A tyrosine sits on a helix in the middle of our site, with other aromatic side chains along the same helix and a beta strand running alongside. It belongs to the target, an exodeoxyribonuclease from Coriobacteriia, or possibly one domain of it.

The target sequence: MEFEDFYFITLYTPNSQDQLARLNERMVWEDHFRSYVERLSAKKGVIFCGDLNVAHQEIDLKNPASNRKSAGFSDEEREKFTALLNAGFIDTYRYFYPDQKHAYTWWSYMFKARQNNAGWRIDYFLTSQQLKARLLDAKIHADVLGSDHCPVSLEIQ

Our starting binder, a nanobody of 125 residues: QVQLVESGGGVVQTGDSLMLSCTVSGHTSGIYVVGWFRQTPRKQREFVAAIQWSGSNTIYGNSVKGRFTVSRDNAKNMVYLRMNSLKPEDTAVYFCAVDFYRVSELKAPEVYDYWGQGTQVTVSS

This is the structural model for those sequences.
């Protein structure tokens, strides 16, 4: 894979923590990151991936009703992810699988969450619009063990 | 918000050494990389060197590799550029810059968010 015709960013988004104790810091980070990738995408294609610490919509976690105020599913965090999409970035997994339920990238180590697939989709590959025609697939590798996250992959031509 | 102030520029002779400093202040948590760039009139900013804020990794531009060394003192929030064996071609305004994100291309100026105002280095023949 050749990186000279796009920027590639790996990231780990700050967690808002229990009771959303660091939500304001997270929101500032989100605005700064969006501006950063918008600036880069003005020059050439952008791919960014990693743990964005948010499940975008109810389909993206097992238990949405009980988590509306939890870190990773607050209205504020979800709105910032929507702002990324509105800026022109593509959630590649949902681009290919808009209706696929029960597809998650993270499970708590507690309460047999992974065994019961009580998970969250919080790891993503997103791309700028210039790369849309080059997208071939996006996958979640839920059967790969060794961490509370599983790998995600993007295939691009 | 991060503020960057370069210092240590001046006029030196060919073959001399000089050390530039970059003082980093403000919201420094989360900085990934500090980079050094230089610019002459009518040219785009040229990559000089970069150092990870919380690691040991460094990278250098081809024109300075082997002559320049980048280092840091995080207790003082400072990054240094030691320039040895200076040549007239090294004459430029030198800038430090900060990047917060793990991007694949650190030599491109556009990936850095915050910039200092620069310090002039002039190397006489």
């Amino acid at each position: 894979m050749e990186f000279e015709d796009f920027y590639f960013i790996t990231l780990y988004t700050p967690n808002s923590q229990d009771q959303l104790a660091r939500l304001n810091e997270r929101m500032v980070w989100e605005d700064h990151f969006r501006s950063y990738v918008e600036r880069l995408s003005a020059k050439k294609g952008v791919i960014f991936c990693g743990d964005l610490n948010v499940a975008h919509q109810e389909i993206d976690l097992k238990n949405p009703a009980s988590n509306r105020k939890s870190a990773g599913f607050s209205d504020e965090e979800r709105e910032k992810f929507t702002a990324l999409l509105n800026a022109g970035f593509i959630d590649t997994y949902r681009y290919f699988y808009p209706d696929q339920k029960h597809a998650y990238t993270w499970w708590s180590y507690m309460f047999k969450a992974r065994q019961n697939n009580a998970g969250w989709r919080i790891d993503y590959f997103l791309t700028s619009q210039q790369l849309k025609a080059r997208l071939l697939d996006a996958k979640i590798h839920a059967d790969v063990l060794g961490s509370d996250h599983c790998p995600v992959s993007l295939e691009i031509q | 918000q991060v503020q960057l102030v370069e210092s240590g520029g001046g006029v030196v002779q060919t073959g001399d050494s000089l050390m530039l400093s970059c003082t980093v202040s403000g919201h420094t948590s989360g900085i990934y990389v500090v980079g050094w760039f230089r610019q002459t009139p009518r040219k785009q900013r040229e990559f000089v060197a970069a150092i990870q804020w919380s690691g040991s990794n460094t990278i250098y531009g081809n024109s300075v590799k082997g002559r320049f060394t980048v280092s840091r003192d995080n207790a003082k929030n400072m990054v240094y550029l030691r320039m040895n064996s200076l040549k007239p071609e090294d004459t430029a305004v030198y800038f430090c810059a900060v990047d917060f994100y793990r991007v694949s291309e650190l030599k491109a100026p556009e990936v850095y968010d915050y910039w200092g105002q620069g310090t002039q280095v002039t190397v006489s023949s």

Every structure and binding effect here is computed, and none is measured. Numbering runs sequentially along each chain, with no antibody scheme.

That tyrosine is the target's Tyr36, and the nanobody reaches it with its CDR3 loop. The binder's Tyr101 lies among the helix aromatics, while its Arg102 and Ser104 pair backbone to backbone with the strand. Each step mutates the binder, working from the running best.

We begin with isoleucine in place of Tyr112, a variant predicted to bind far less tightly than the running best. The tyrosine only grazes the target's Arg39, yet without it the nanobody cannot be placed reliably. Its contacts don't explain that; perhaps the ring supports the loop's shape.

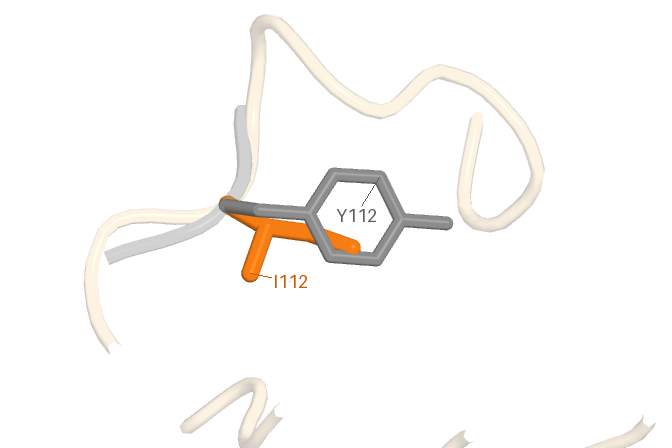
Isoleucine in place of Tyr112, with the old side chain gray and the new one orange; target residues, blue in close-ups, are too distant to appear here. Here and below, any dashes link polar atoms that lie close in one sampled model; the text follows the consensus of the predictions, so the two can differ.

If asparagine in place of Asp99 is tested, it is expected to come out about level with the running best. Both side chains hydrogen-bond to the target's Tyr36, so the charge seems dispensable. We stay with aspartate.

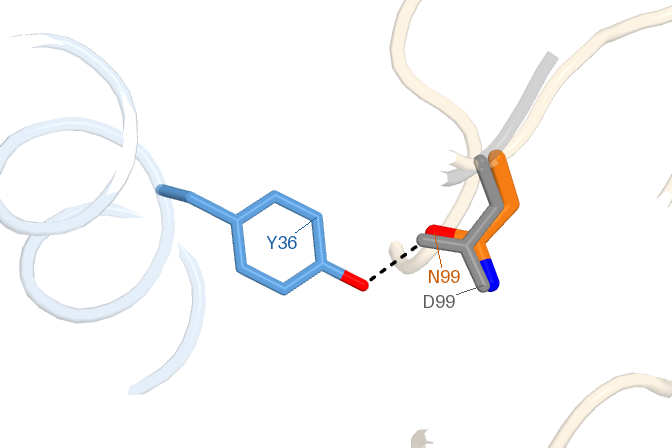
Asparagine in place of Asp99, beside the target's Tyr36.

With aspartate in place of Tyr112 and histidine in place of Tyr114, the interface is predicted to become far weaker. The tyrosines brush the target's Arg39 and His32, respectively, and the variant has no dependable binding geometry. Losing Tyr112 may be enough, though this step cannot separate the mutations.

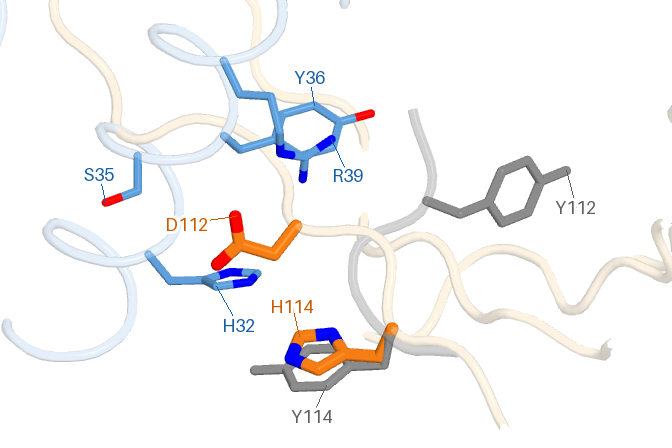
Aspartate in place of Tyr112 and histidine in place of Tyr114, overlaid on the earlier pose near the target's His32, Tyr36 and Arg39.

Predicted binding after leucine in place of Tyr114 alone: essentially unchanged. A faint touch on the target's His32 gives way to no lasting contact. This position appears tolerant, which points further suspicion at position 112 in the previous step. We keep the starting design.

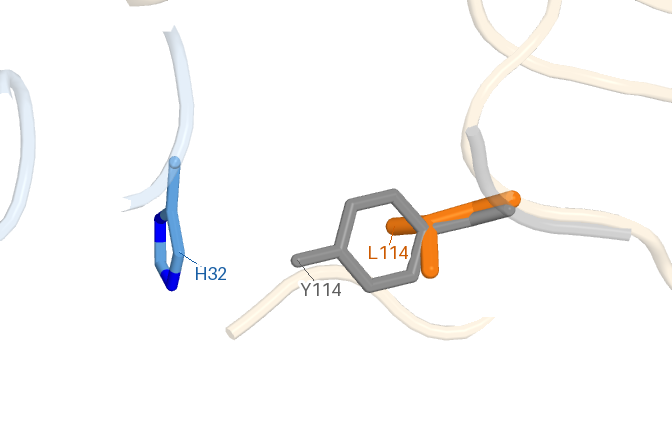
Leucine in place of Tyr114, near the target's His32.

The variant with asparagine in place of Tyr101 and aspartate in place of Glu105 is expected to bind much less tightly. Tyr101 nestles against the target's Trp29, His32, Phe33 and Tyr36, while Glu105 rests on the target's Tyr7 and forms a salt bridge with its Lys44. With both shortened, no convincing complex emerges. The lost ring is a plausible cause, but either mutation could contribute.

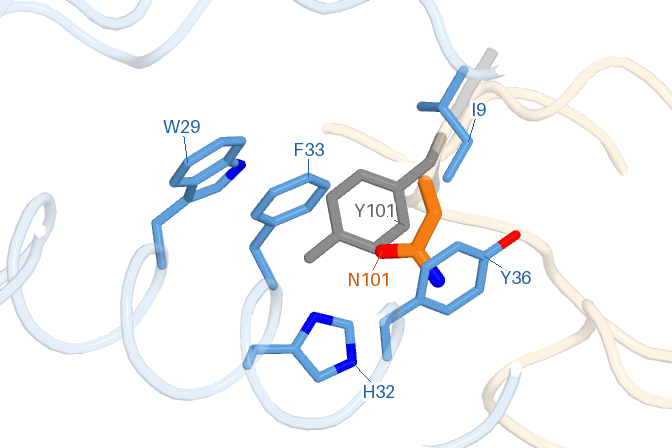
Asparagine in place of Tyr101, overlaid on the earlier pose among the target's Trp29, His32, Phe33 and Tyr36.

Test isoleucine in place of Val111 with glutamate in place of Tyr112, and the prediction puts them far behind the running best. Val111 lies against the target's Tyr7 and Leu40, and Tyr112 skims its Arg39. The variant's placement is too uncertain to read new contacts. Since Tyr112 is gone again, we learn little about the isoleucine.

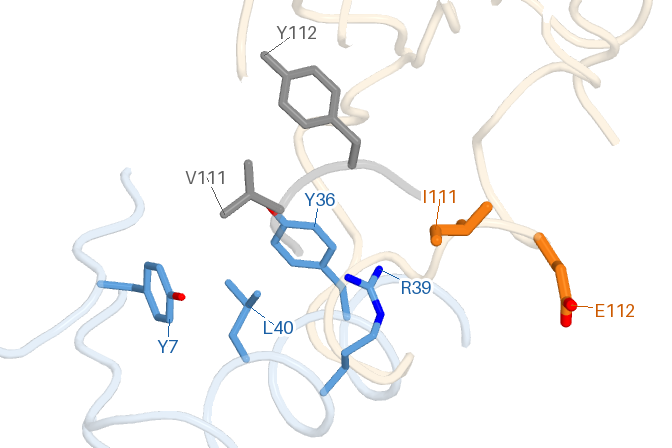
Isoleucine in place of Val111 and glutamate in place of Tyr112, overlaid on the earlier pose by the target's Tyr7, Tyr36, Arg39 and Leu40.

With threonine in place of Phe100, the modelled interface becomes weaker. Either residue only just reaches the target's His32, but the binder's Asp113 loses its hydrogen bond to that histidine. The phenylalanine may help position its neighbours, and it stays.

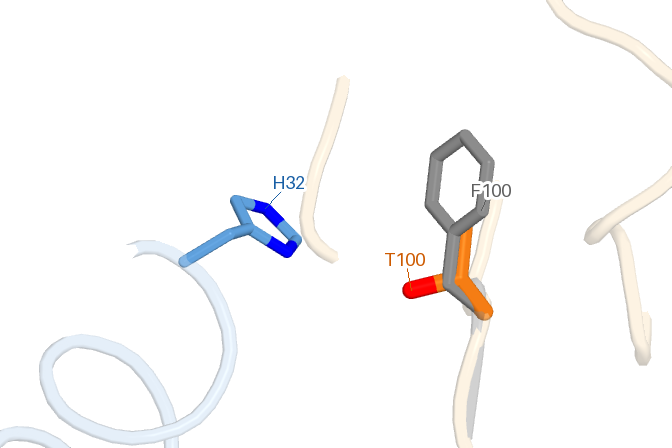
Threonine in place of Phe100, near the target's His32.

Predicted binding after phenylalanine in place of Tyr101: improved. The ring keeps its contacts with the target's Trp29, His32, Phe33 and Tyr36, while the hydrogen bonds to His32 and the Phe33 backbone disappear. Why might that help? Burying a hydroxyl means stripping away its water, and in this largely nonpolar pocket those bonds may not repay the cost. This becomes the running best.

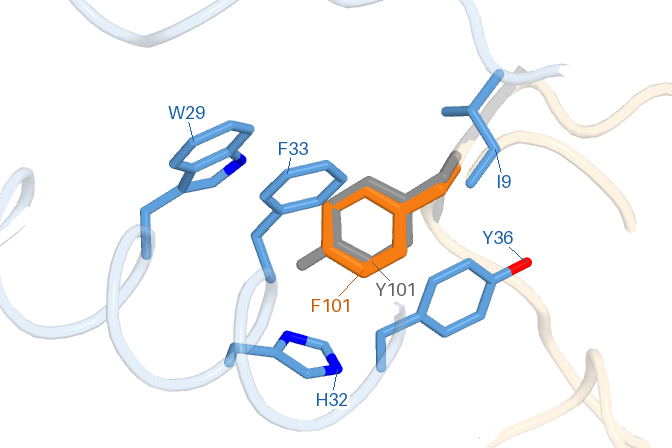
Phenylalanine in place of Tyr101, among the target's Ile9, Trp29, His32, Phe33 and Tyr36.

The variant with tyrosine in place of Phe101 and tryptophan in place of Tyr112 is predicted to bind less tightly. The restored hydroxyl bonds to the target's His32, and tryptophan grazes its Arg39 as tyrosine does. The binder's Asp99 also settles against Tyr36 on the target, while Asp113 in the loop loses its packing against the histidine. Undoing the previous step could account for the decline. Notice that the complex holds together with an aromatic at 112, consistent with a supporting role for the ring.

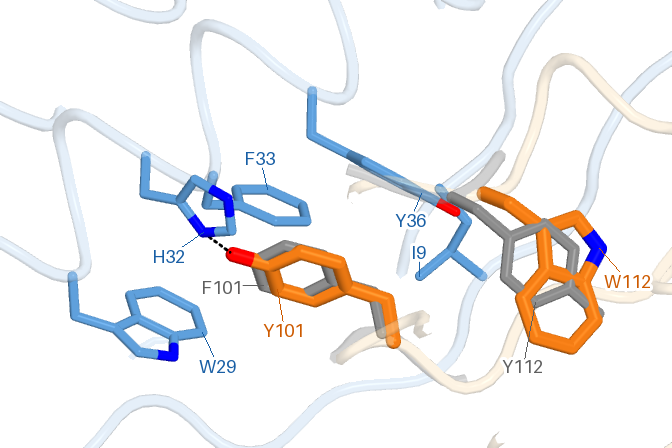
Tyrosine in place of Phe101 and tryptophan in place of Tyr112, with the target's Trp29, His32, Phe33 and Tyr36.

If we test isoleucine in place of Val103 with glycine in place of Glu105, the pair is expected to come out ahead. Isoleucine keeps valine's contacts with the target's Tyr7 and Ile9 and also reaches its Tyr36. Glycine gives up glutamate's contact with Tyr7 and merely brushes the target's Met1 and Glu2. The binder's Val111 and Asp113 lose packing against the target's Leu40 and His32, respectively. Better filling between strand and helix may outweigh these losses, though neither mutation is isolated. We carry both forward.

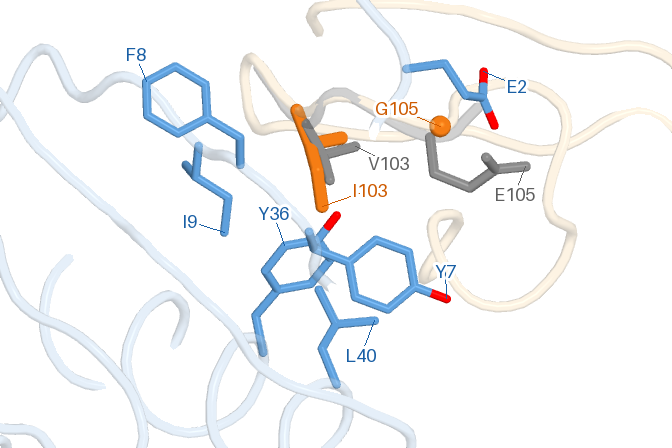
Isoleucine in place of Val103 and glycine in place of Glu105, with the target's Glu2, Tyr7, Ile9 and Tyr36.

With threonine in place of Asp99 and asparagine in place of Gly105, the computed interface becomes neither clearly stronger nor weaker. Threonine preserves the hydrogen bond to the target's Tyr36, asparagine leans on its Tyr7, and the binder's Glu110 picks up the target's Leu40. Added contacts bring no evident gain, so the running best stands.

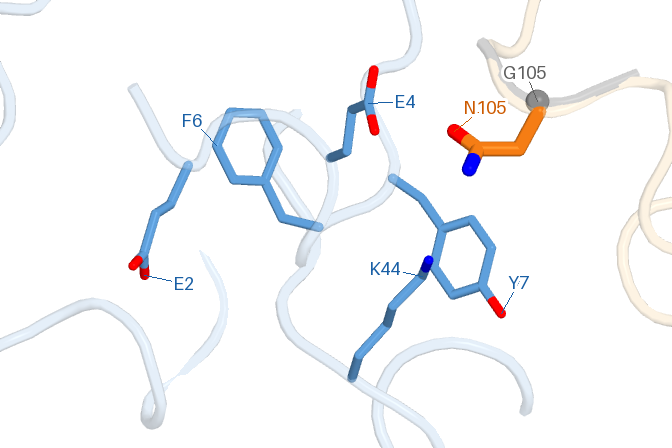
Asparagine in place of Gly105, near the target's Glu2, Phe6, Tyr7 and Lys44.

Predicted binding after tryptophan in place of Arg102 and phenylalanine in place of Ser104: reduced. Both positions keep their backbone pairing, with the target's Thr10 and Phe8. The new phenylalanine lies against the target's Met1, Phe3 and Phe8, and the binder's Tyr114 closes on the target's His32, but serine's additional hydrogen bond to the Phe8 backbone is gone. That loss, or the bulk of either ring, may cost more than the packing returns.

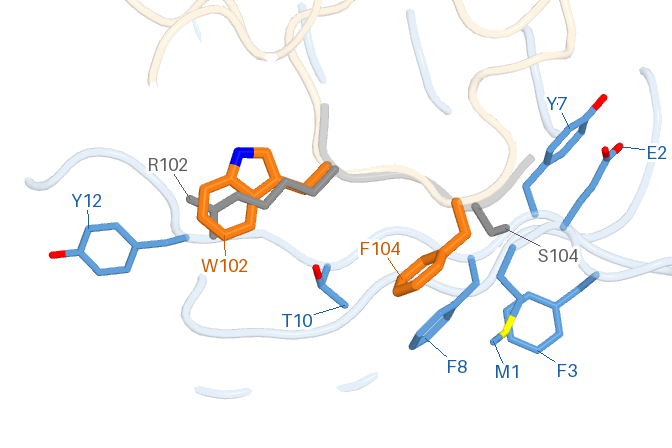
Tryptophan in place of Arg102 and phenylalanine in place of Ser104, with the target's Met1, Phe3, Phe8 and Thr10.

The variant with phenylalanine in place of Ile103 and arginine in place of Gly105 is expected to bind far less tightly. Isoleucine fits among the target's Tyr7, Ile9 and Tyr36, and glycine makes little contact; their replacements leave no trustworthy arrangement to inspect. The ring may be too large, or arginine may be unwelcome near the target's Lys44.

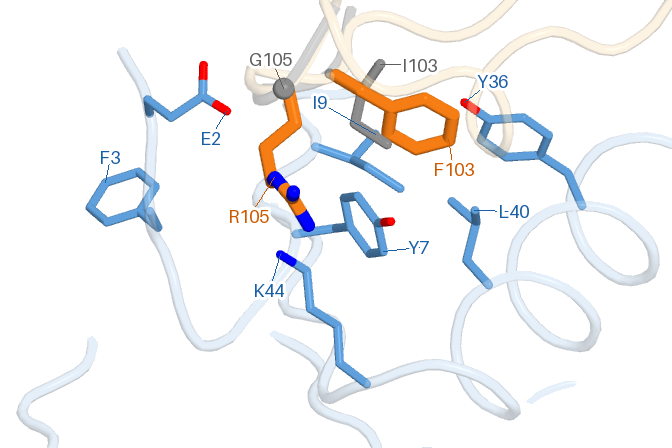
Phenylalanine in place of Ile103 and arginine in place of Gly105, overlaid on the earlier pose by the target's Tyr7, Ile9, Tyr36 and Lys44.

Test valine in place of Asp99 with glutamate in place of Asp113, and the prediction puts them ahead of the running best. Valine gives up the hydrogen bond to the target's Tyr36 and hardly meets it. Glutamate keeps aspartate's hydrogen bond to the target's His32 and its contact with Tyr36, but loses the salt bridge to the target's Arg39. These contacts don't explain the gain, and we cannot assign it to one mutation. Both are kept.

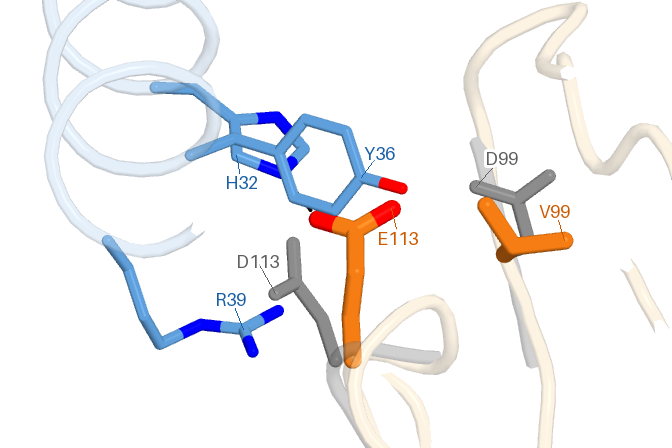
Valine in place of Asp99 and glutamate in place of Asp113, with the target's His32, Tyr36 and Arg39.

With isoleucine in place of Phe101 and threonine in place of Arg102, the interface is predicted to weaken. Isoleucine touches the target's Ile9, Phe33 and Tyr36 but misses Trp29 and His32, which the ring reaches. Threonine retains the backbone bond to the target's Thr10. New contacts from the binder's Glu110 and Tyr114, to the target's Leu40 and His32, apparently don't compensate. An underfilled pocket is a reasonable guess, although both steps that replace Arg102 fall behind.

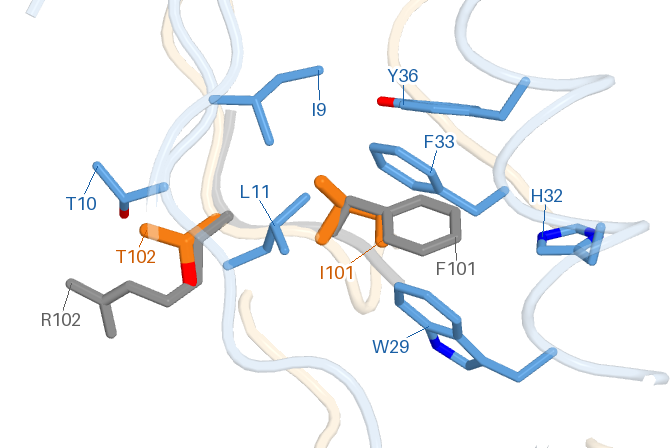
Isoleucine in place of Phe101 and threonine in place of Arg102, with the target's Ile9, Thr10, Trp29, His32, Phe33 and Tyr36.

So the overall best carries Val99, Phe101, Ile103, Gly105 and Glu113. It is predicted to bind far better than the start, and its interface is modelled with confidence.

Its sequence: QVQLVESGGGVVQTGDSLMLSCTVSGHTSGIYVVGWFRQTPRKQREFVAAIQWSGSNTIYGNSVKGRFTVSRDNAKNMVYLRMNSLKPEDTAVYFCAVVFFRISGLKAPEVYEYWGQGTQVTVSS

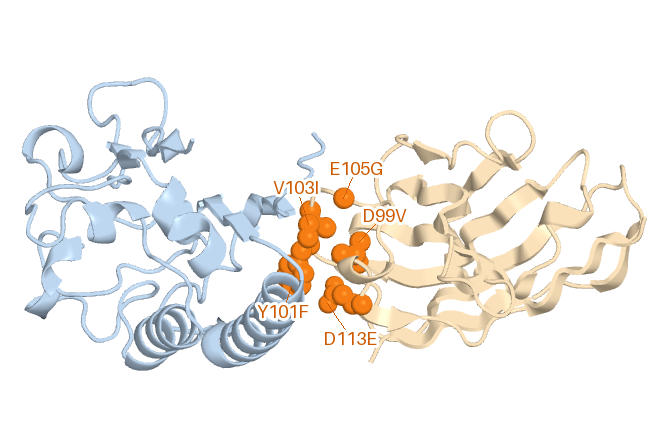
The whole final complex, with the target pale blue, the binder pale orange and the side chains that differ from the start as orange spheres.

What does this target want from a binder? The predictions favor a nonpolar centre: phenylalanine at 101 among the helix aromatics, and a branched aliphatic side chain at 103, where isoleucine spans the target's Tyr7, Ile9 and Tyr36. They favor keeping the binder's Arg102 and small, polar Ser104 paired with the strand. Around that centre, the binder's Glu110 and Val111 cover the target's Tyr7, while Phe100 and Glu113 in the loop meet the target's His32. Binder positions 99 and 105 seem to need no charge.

The predictions discourage a hydroxyl on the ring at 101 and threonine at 100. On the less certain evidence of paired mutations, they also discourage smaller side chains at 101 and bulky rings from 102 to 104. And they favor keeping the aromatic Tyr112, however little of the target it touches.